# A minibinder and the PUA-like domain of an rRNA methyltransferase

The starting design is a 94-residue minibinder that lays its second helix and the neighbouring loops against its target, an rRNA small subunit methyltransferase F RNA-binding PUA-like domain-containing protein.

Target sequence: MEGEKNKMNIHFIKSSEKKRIIEQLNEQFGIESLPYLLIETGKEKIRAFSGSLSKEEISELSRTLNIEIIGQYLIKKEHDLRLSMDATQILSKQITKKVVEINEEELDLWLHGYDLPIKTERGTVILKYQSNFVGSGKSNCDKIINHVPKERRLKN

Starting design: SRARLPDTPEGRAAVRAVRRALREFVAARSDPDLTGRAEDRLLRALFDLVRAGADLSGNSLARPTANDPPEDLRYAAYIPLDDDGDEINPLRRR

A model of the two together, with the target as the first chain:
């Protein structure tokens, strides 16, 4: 009956797992809702489809068109949940916890791929410069480890 | 194999909608709000095209790169990964 995710190489995340993900995002970051169809790719990455097509309509399309990728990358499942750089912008209106404000010098280091010498609580933190979120990092209490994707880093 | 596109008014309108949506998708670059809206329009346009009678067998939906013609449905996307295994947005500035 529910064989569609096996046919498409697209793994739709079930409602019970989505609830657990939202609960965890709420605890970590204050996020209250994910009004998206969630798709798991690989073993630990979650993509969000925010469009108007239902799961059934996507399945119907996939029978005639090979859908290799759909949705925007939001979450990597690690020890805690890690937000992608884009996720910090997509979910910005809901993020209320673990926000670390940085100045212009720190932003420059961050976008060049450097860790930041900022002491804060252990775990994933969300970086904000002025009104803009600029990704997430992992705090080990002494520094924030950089997670800016290599291709999005500034070059000298 | 090549796509078989319908030669009806409905089918031609659906092809135009796909072409517009592809241009919007490429133009969205790394703005995630624009990218999400453009993706929705593209998938809806593709759905309408199939409903109008197109046979898209042998074609793949993939994210266009800066080097792909935006209106060519035959392009398969390869989404490169960085050293950490994260997907690379092909429209992102380098």
């Amino acid at each position: 009956m529910e064989g569609e995710k096996n046919k498409m190489n697209i793994h739709f995340i079930k409602s019970s797992e989505k609830k657990r993900i939202i609960e965890q995002l709420n605890e970590q970051f204050g996020i209250e809702s994910l009004p998206y169809l969630l798709i798991e790719t690989g073993k630990e990455k979650i993509r969000a489809f925010s469009g108007s097509l239902s799961k059934e309509e996507i399945s119907e399309l996939s029978r005639t068109l090979n859908i290799e990728i759909i949705g925007q990358y939001l979450i990597k499942k690690e020890h805690d949940l890690r937000l992608s750089m884009d996720a910090t912008q997509i979910l910005s209106k809901q993020i209320t916890k673990k926000v670390v404000e940085i100045n212009e010098e720190e932003l420059d280091l961050w976008l060049h791929g450097y860790d930041l010498p900022i002491k804060t609580e252990r775990g994933t933190v969300i970086l904000k410069y002025q009104s803009n979120f600029v990704g997430s990092g992992k705090s080990n209490c002494d520094k924030i480890i950089n997670h800016v994707p290599k291709e999005r880093r500034l070059k000298n | 194999s090549r796509a078989r596109l319908p030669d009806t008014p409905e089918g031609r309108a659906a092809v135009r909608a796909v072409r517009r949506a592809l241009r919007e998708f490429v133009a969205a670059r790394s703005d995630p709000d624009l990218t999400g809206r453009a993706e929705d329009r593209l998938l809806r346009a593709l759905f309408d095209l199939v409903r109008a009678g197109a046979d898209l067998s042998g074609n793949s939906l993939a994210r266009p790169t800066a080097n792909d013609p935006p209106e060519d449905l035959r392009y398969a996307a390869y989404i490169p990964l960085d050293d950490d295994g994260d997907e690379i947005n092909p429209l992102r500035r380098r």

Along that helix, binder L43 meets target F49, L53 and I70, while binder R44 and R51 form salt bridges with target E57 and E60. The following loop pairs backbones with target T64, N66 and E68.

All structures and binding outcomes here are computed, not measured. Every substitution is in the binder, and each step is compared with the running best.

## Step 1: N59I

Q: What happens to binding when the binder carries N59I?

A: Predicted binding stays level. This loop position keeps its backbone hydrogen bond to target N66, and isoleucine adds contact with target L65. However, the pose shifts and binder L43 and L46 lose some packing, perhaps cancelling the gain.

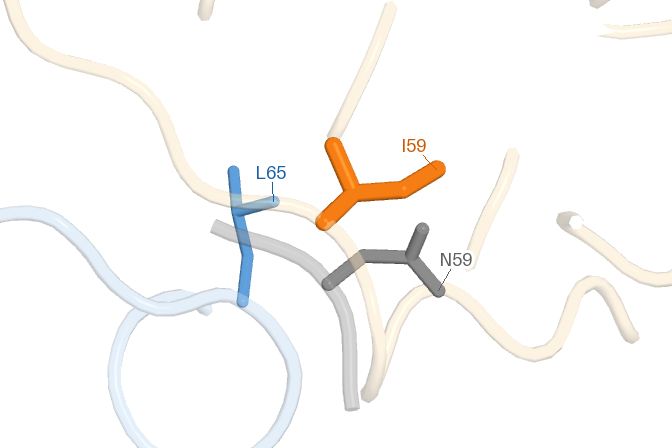
N59I beside target L65, with the old side chain gray, the new one orange and the target blue. Each close-up shows one of several predicted models, with close polar atoms joined by dashes; the text goes by what most predictions agree on, which may be fewer bonds.

## Step 2: R51N and E87R

Q: Would the binder bind better or worse after R51N and E87R?

A: Neither, according to the prediction. On helix 2, asparagine only grazes target E60, suggesting that the former salt bridge is dispensable. Loop position 87 has no lasting target contact with either charge.

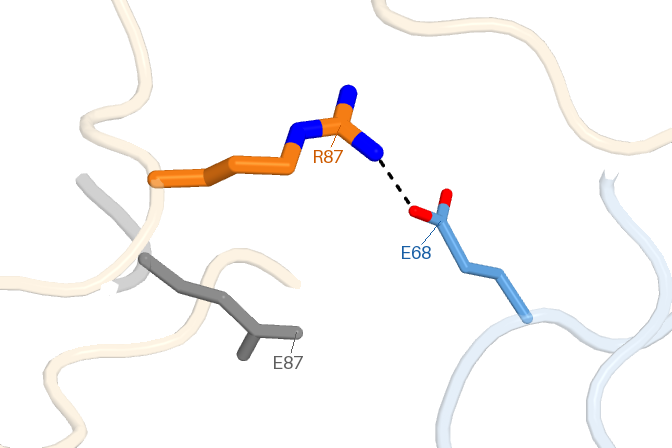
E87R with target E68, the old binder overlaid on the new pose.

## Step 3: S60Y

Q: Is S60Y predicted to strengthen or weaken binding?

A: Neither. The loop serine hydrogen-bonds to target N66 and E68. In a shifted pose, tyrosine rests against both instead, so packing may compensate for those bonds.

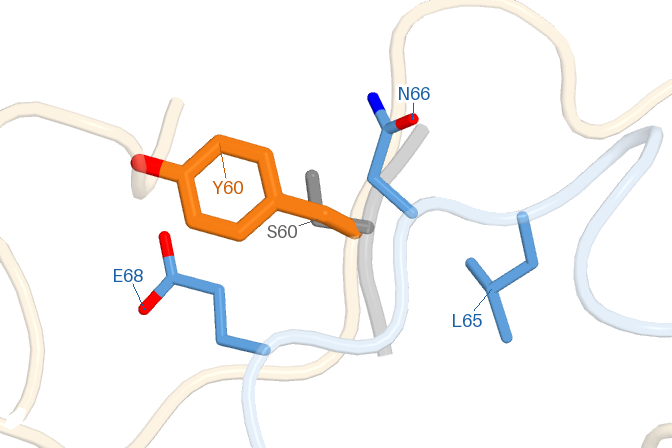
S60Y with target L65, N66 and E68.

## Step 4: N59Q

Q: True or false: N59Q strengthens binding.

A: False; modelled binding is essentially unchanged. The pose moves and binder L61 leaves target I67, but the bond to target N66 persists. It uses the backbone, which may explain why asparagine, isoleucine and glutamine fare alike.

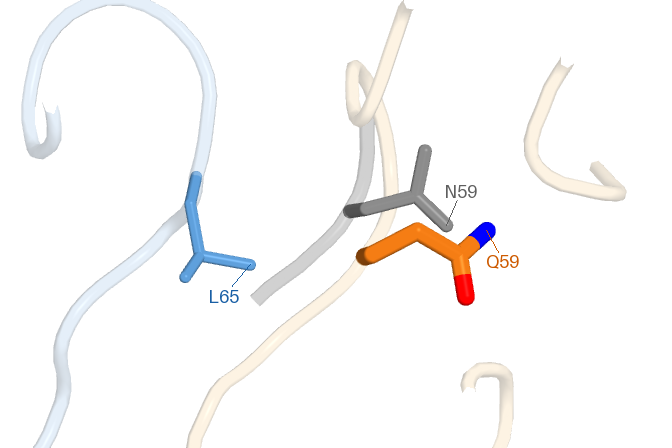
N59Q with target L65.

## Step 5: S60G

Q: What happens to binding with S60G?

A: It is predicted to deteriorate. No reliable pose emerges to show why. Tyrosine also gives up serine's hydrogen bonds without penalty, so glycine's flexibility or lack of a side chain to pack is the likelier cause.

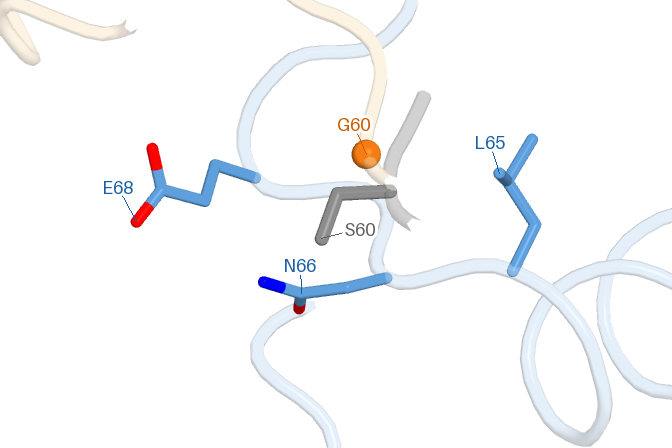
S60G with target L65, N66 and E68.

## Step 6: E39R and V50S

Q: Would binding be better or worse after E39R and V50S?

A: Worse, the prediction suggests. On helix 2, E39 hydrogen-bonds to the backbone of target G71, while V50 brushes target L61 and T64. The variant cannot be placed with confidence, and neither the charge reversal nor the lost hydrophobic side chain can be singled out. The starting design remains the running best.

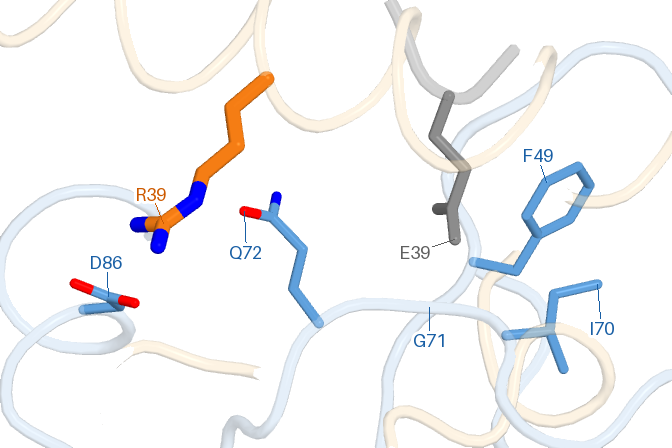
E39R overlaid on the earlier pose, with target F49, I70, G71, Q72 and D86.

## Step 7: D33F

Q: Is D33F predicted to strengthen or weaken binding?

A: It is predicted to strengthen it greatly. The loop aspartate has no steady partner, whereas phenylalanine lies against target Q89 and I90, plausibly burying nonpolar surface. As the pose shifts, binder D72 reaches target P149 and binder P32 leaves target Q89. This becomes the running best.

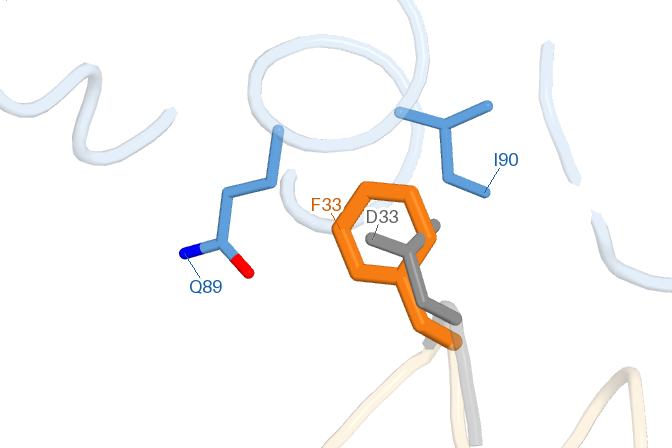
D33F with target Q89 and I90.

## Step 8: L73Y

Q: True or false: L73Y strengthens binding.

A: False; computed binding stays about the same. Leucine on helix 3 touches target E151, while tyrosine finds no consistent contact, so that packing seems to contribute little.

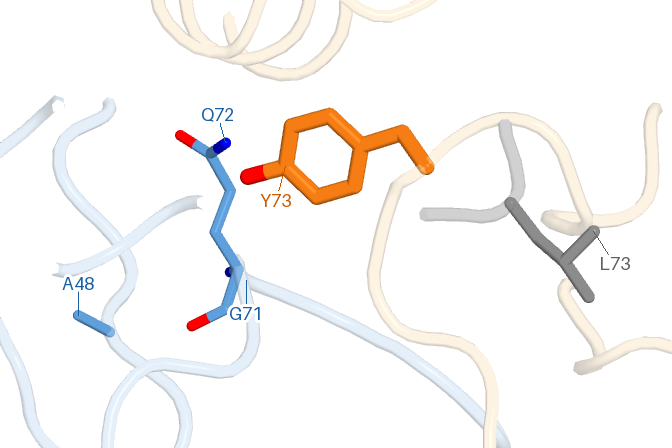
L73Y with target A48, G71 and Q72, the old binder overlaid on the new pose.

## Step 9: P32S

Q: What happens to binding when the binder carries P32S?

A: Predicted binding deteriorates. Serine keeps proline's contacts with target Q72, D86 and I90, even adding a hydrogen bond to D86. Yet the pose shifts, and binder G36, L43 and D72 each lose a contact. Proline's rigidity may help position this loop.

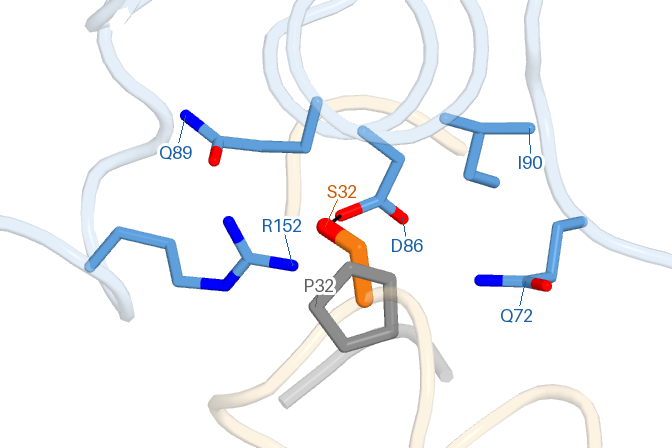
P32S with target Q72, D86, Q89, I90 and R152.

## Step 10: R63L

Q: Would the binder bind better or worse after R63L?

A: Better, as modelled. The loop arginine touches target I69 but sits near the positive target R47. Leucine probably relieves that repulsion, and its backbone now hydrogen-bonds to that of I69. The shifted pose loses some contacts and gains others, including a salt bridge from binder R29 to target E151. R63L is carried forward.

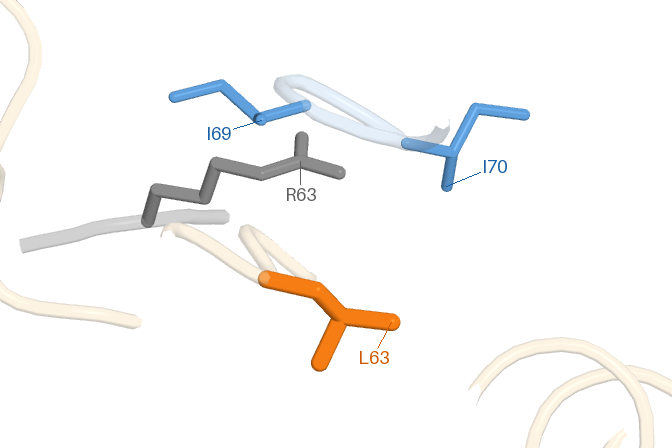
R63L with target I69 and I70, the old binder overlaid on the new pose.

## Step 11: F47W

Q: Is F47W predicted to strengthen or weaken binding?

A: Neither. From helix 2, either ring lies against target E57 and E60, so the larger one apparently finds little more to grip.

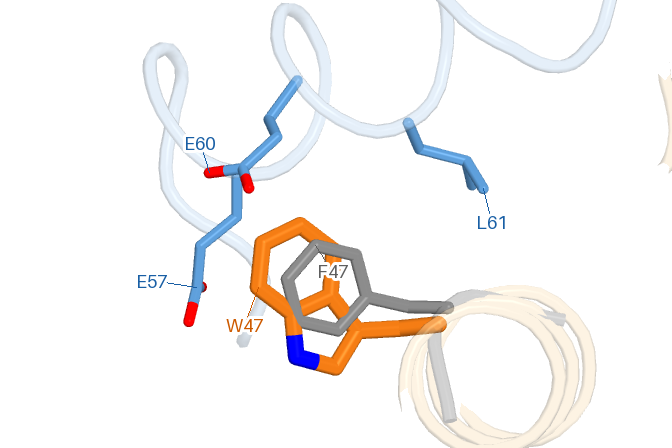
F47W with target E57, E60 and L61.

## Step 12: L61I

Q: True or false: L61I strengthens binding.

A: False; predicted binding is similar. Both hydrophobic loop residues touch target L65 and pair backbones with target N66 and E68. Isoleucine also reaches target I67, without evident benefit.

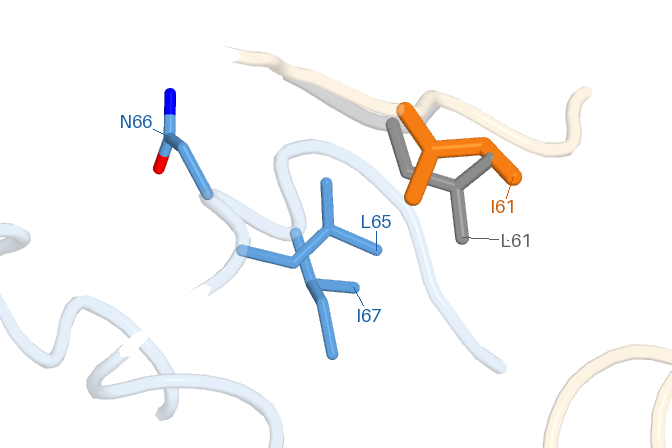
L61I with target L65, N66 and I67.

## Step 13: T35V and Y75R

Q: What happens to binding with T35V and Y75R together?

A: It is expected to improve. On helix 2, valine trades a hydrogen bond to target Q72 for packing. On helix 3, where tyrosine has no stable contact, arginine forms a salt bridge with target E68 and leans on target I69. The charge pairing plausibly helps, but neither substitution is tested alone. Both join the running best.

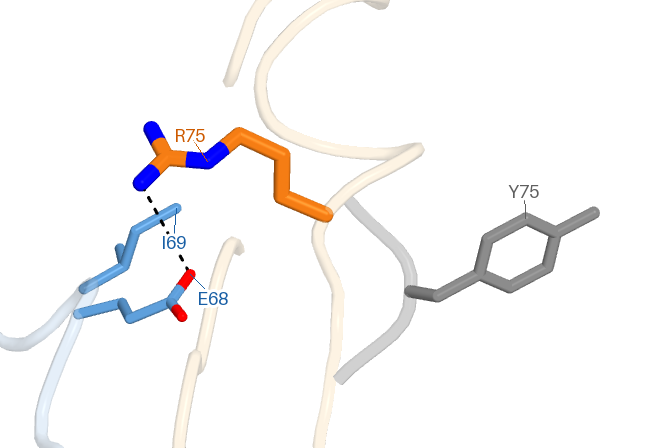
Y75R with target E68 and I69, the old binder overlaid on the new pose.

## Step 14: N67E

Q: Would binding be better or worse after N67E?

A: It is predicted to be worse. The loop asparagine hydrogen-bonds to target S84 and the backbones of target Y73 and D86. Glutamate gains packing and a salt bridge to target R152, but loses the S84 and Y73 bonds and brings negative charge near D86. Those costs, plus lost salt bridges at binder R29 and E71, may outweigh the gains.

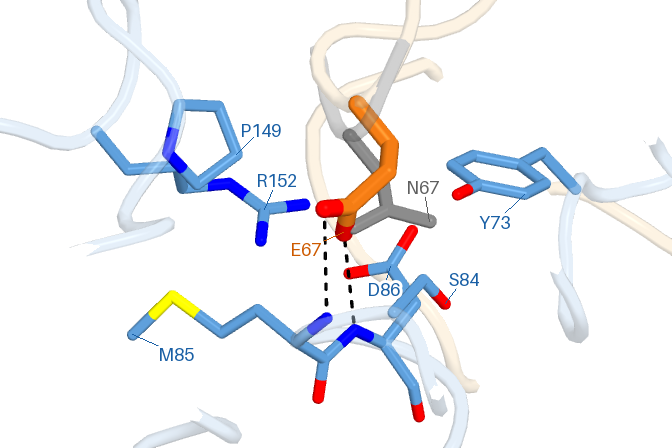
N67E with target Y73, S84, M85, D86, P149 and R152.

## Step 15: S57T

Q: Is S57T predicted to strengthen or weaken binding?

A: Neither. This loop position pairs backbones with target T64 either way, so the added methyl group appears immaterial.

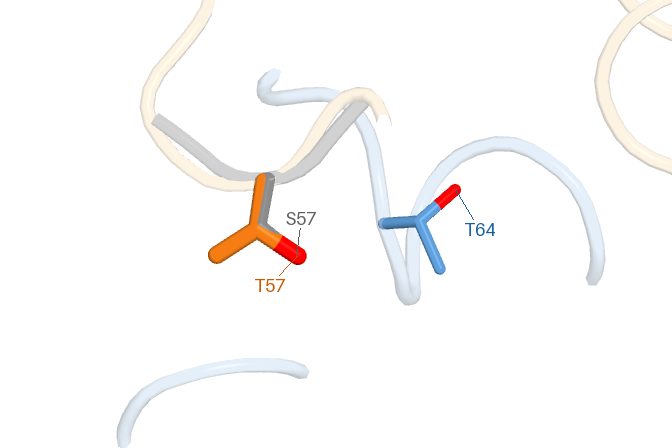
S57T with target T64.

## Step 16: D72T

Q: True or false: D72T strengthens binding.

A: False; computed binding stays level. The helix 3 aspartate forms a salt bridge with target K45 and touches target I69, whereas threonine only skims target R47 and I69. Binder E71 also loses its bridge to K45. The contacts do not explain why these losses are tolerated.

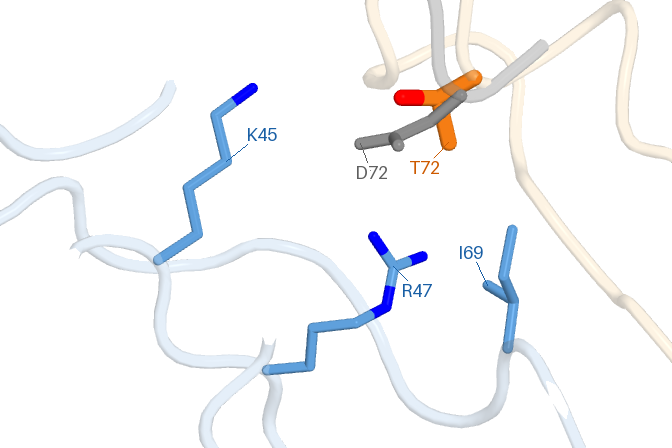
D72T with target K45, R47 and I69.

## The overall best

The best design carries D33F, T35V, R63L and Y75R. It is predicted to bind far better than the start, with a confidently modelled interface.

Final sequence: SRARLPDTPEGRAAVRAVRRALREFVAARSDPFLVGRAEDRLLRALFDLVRAGADLSGNSLALPTANDPPEDLRRAAYIPLDDDGDEINPLRRR

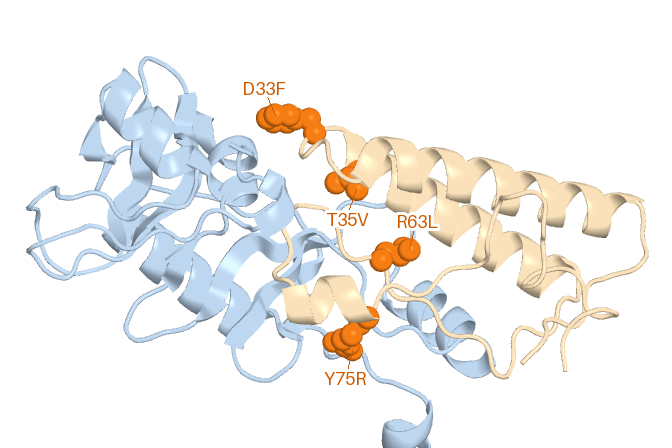
The final complex, with the target pale blue, the binder pale orange and side chains that differ from the start as orange spheres.

## What this target wants

The modelled interface rests on binder helix 2, with hydrophobic L43 and L46 and an aromatic ring at 47 beside the polar contacts of E39, D40 and R44. Binder positions 57, 59, 61 and 63 supply backbone pairing, and the first three tolerate the alternatives tried.

The predictions favor phenylalanine at binder position 33, by target Q89, and uncharged leucine at 63, where arginine approaches target R47. They also favor valine at 35 together with arginine at 75, facing target Q72 and E68 respectively.

In the binder's loops, they favor proline over serine at 32, serine or tyrosine over glycine at 60, and neutral asparagine over glutamate at 67, beside target D86. They also argue against combining E39R with V50S. Extra contacts alone do not ensure a predicted gain, especially when they bring like charges together or disturb the rest of the interface.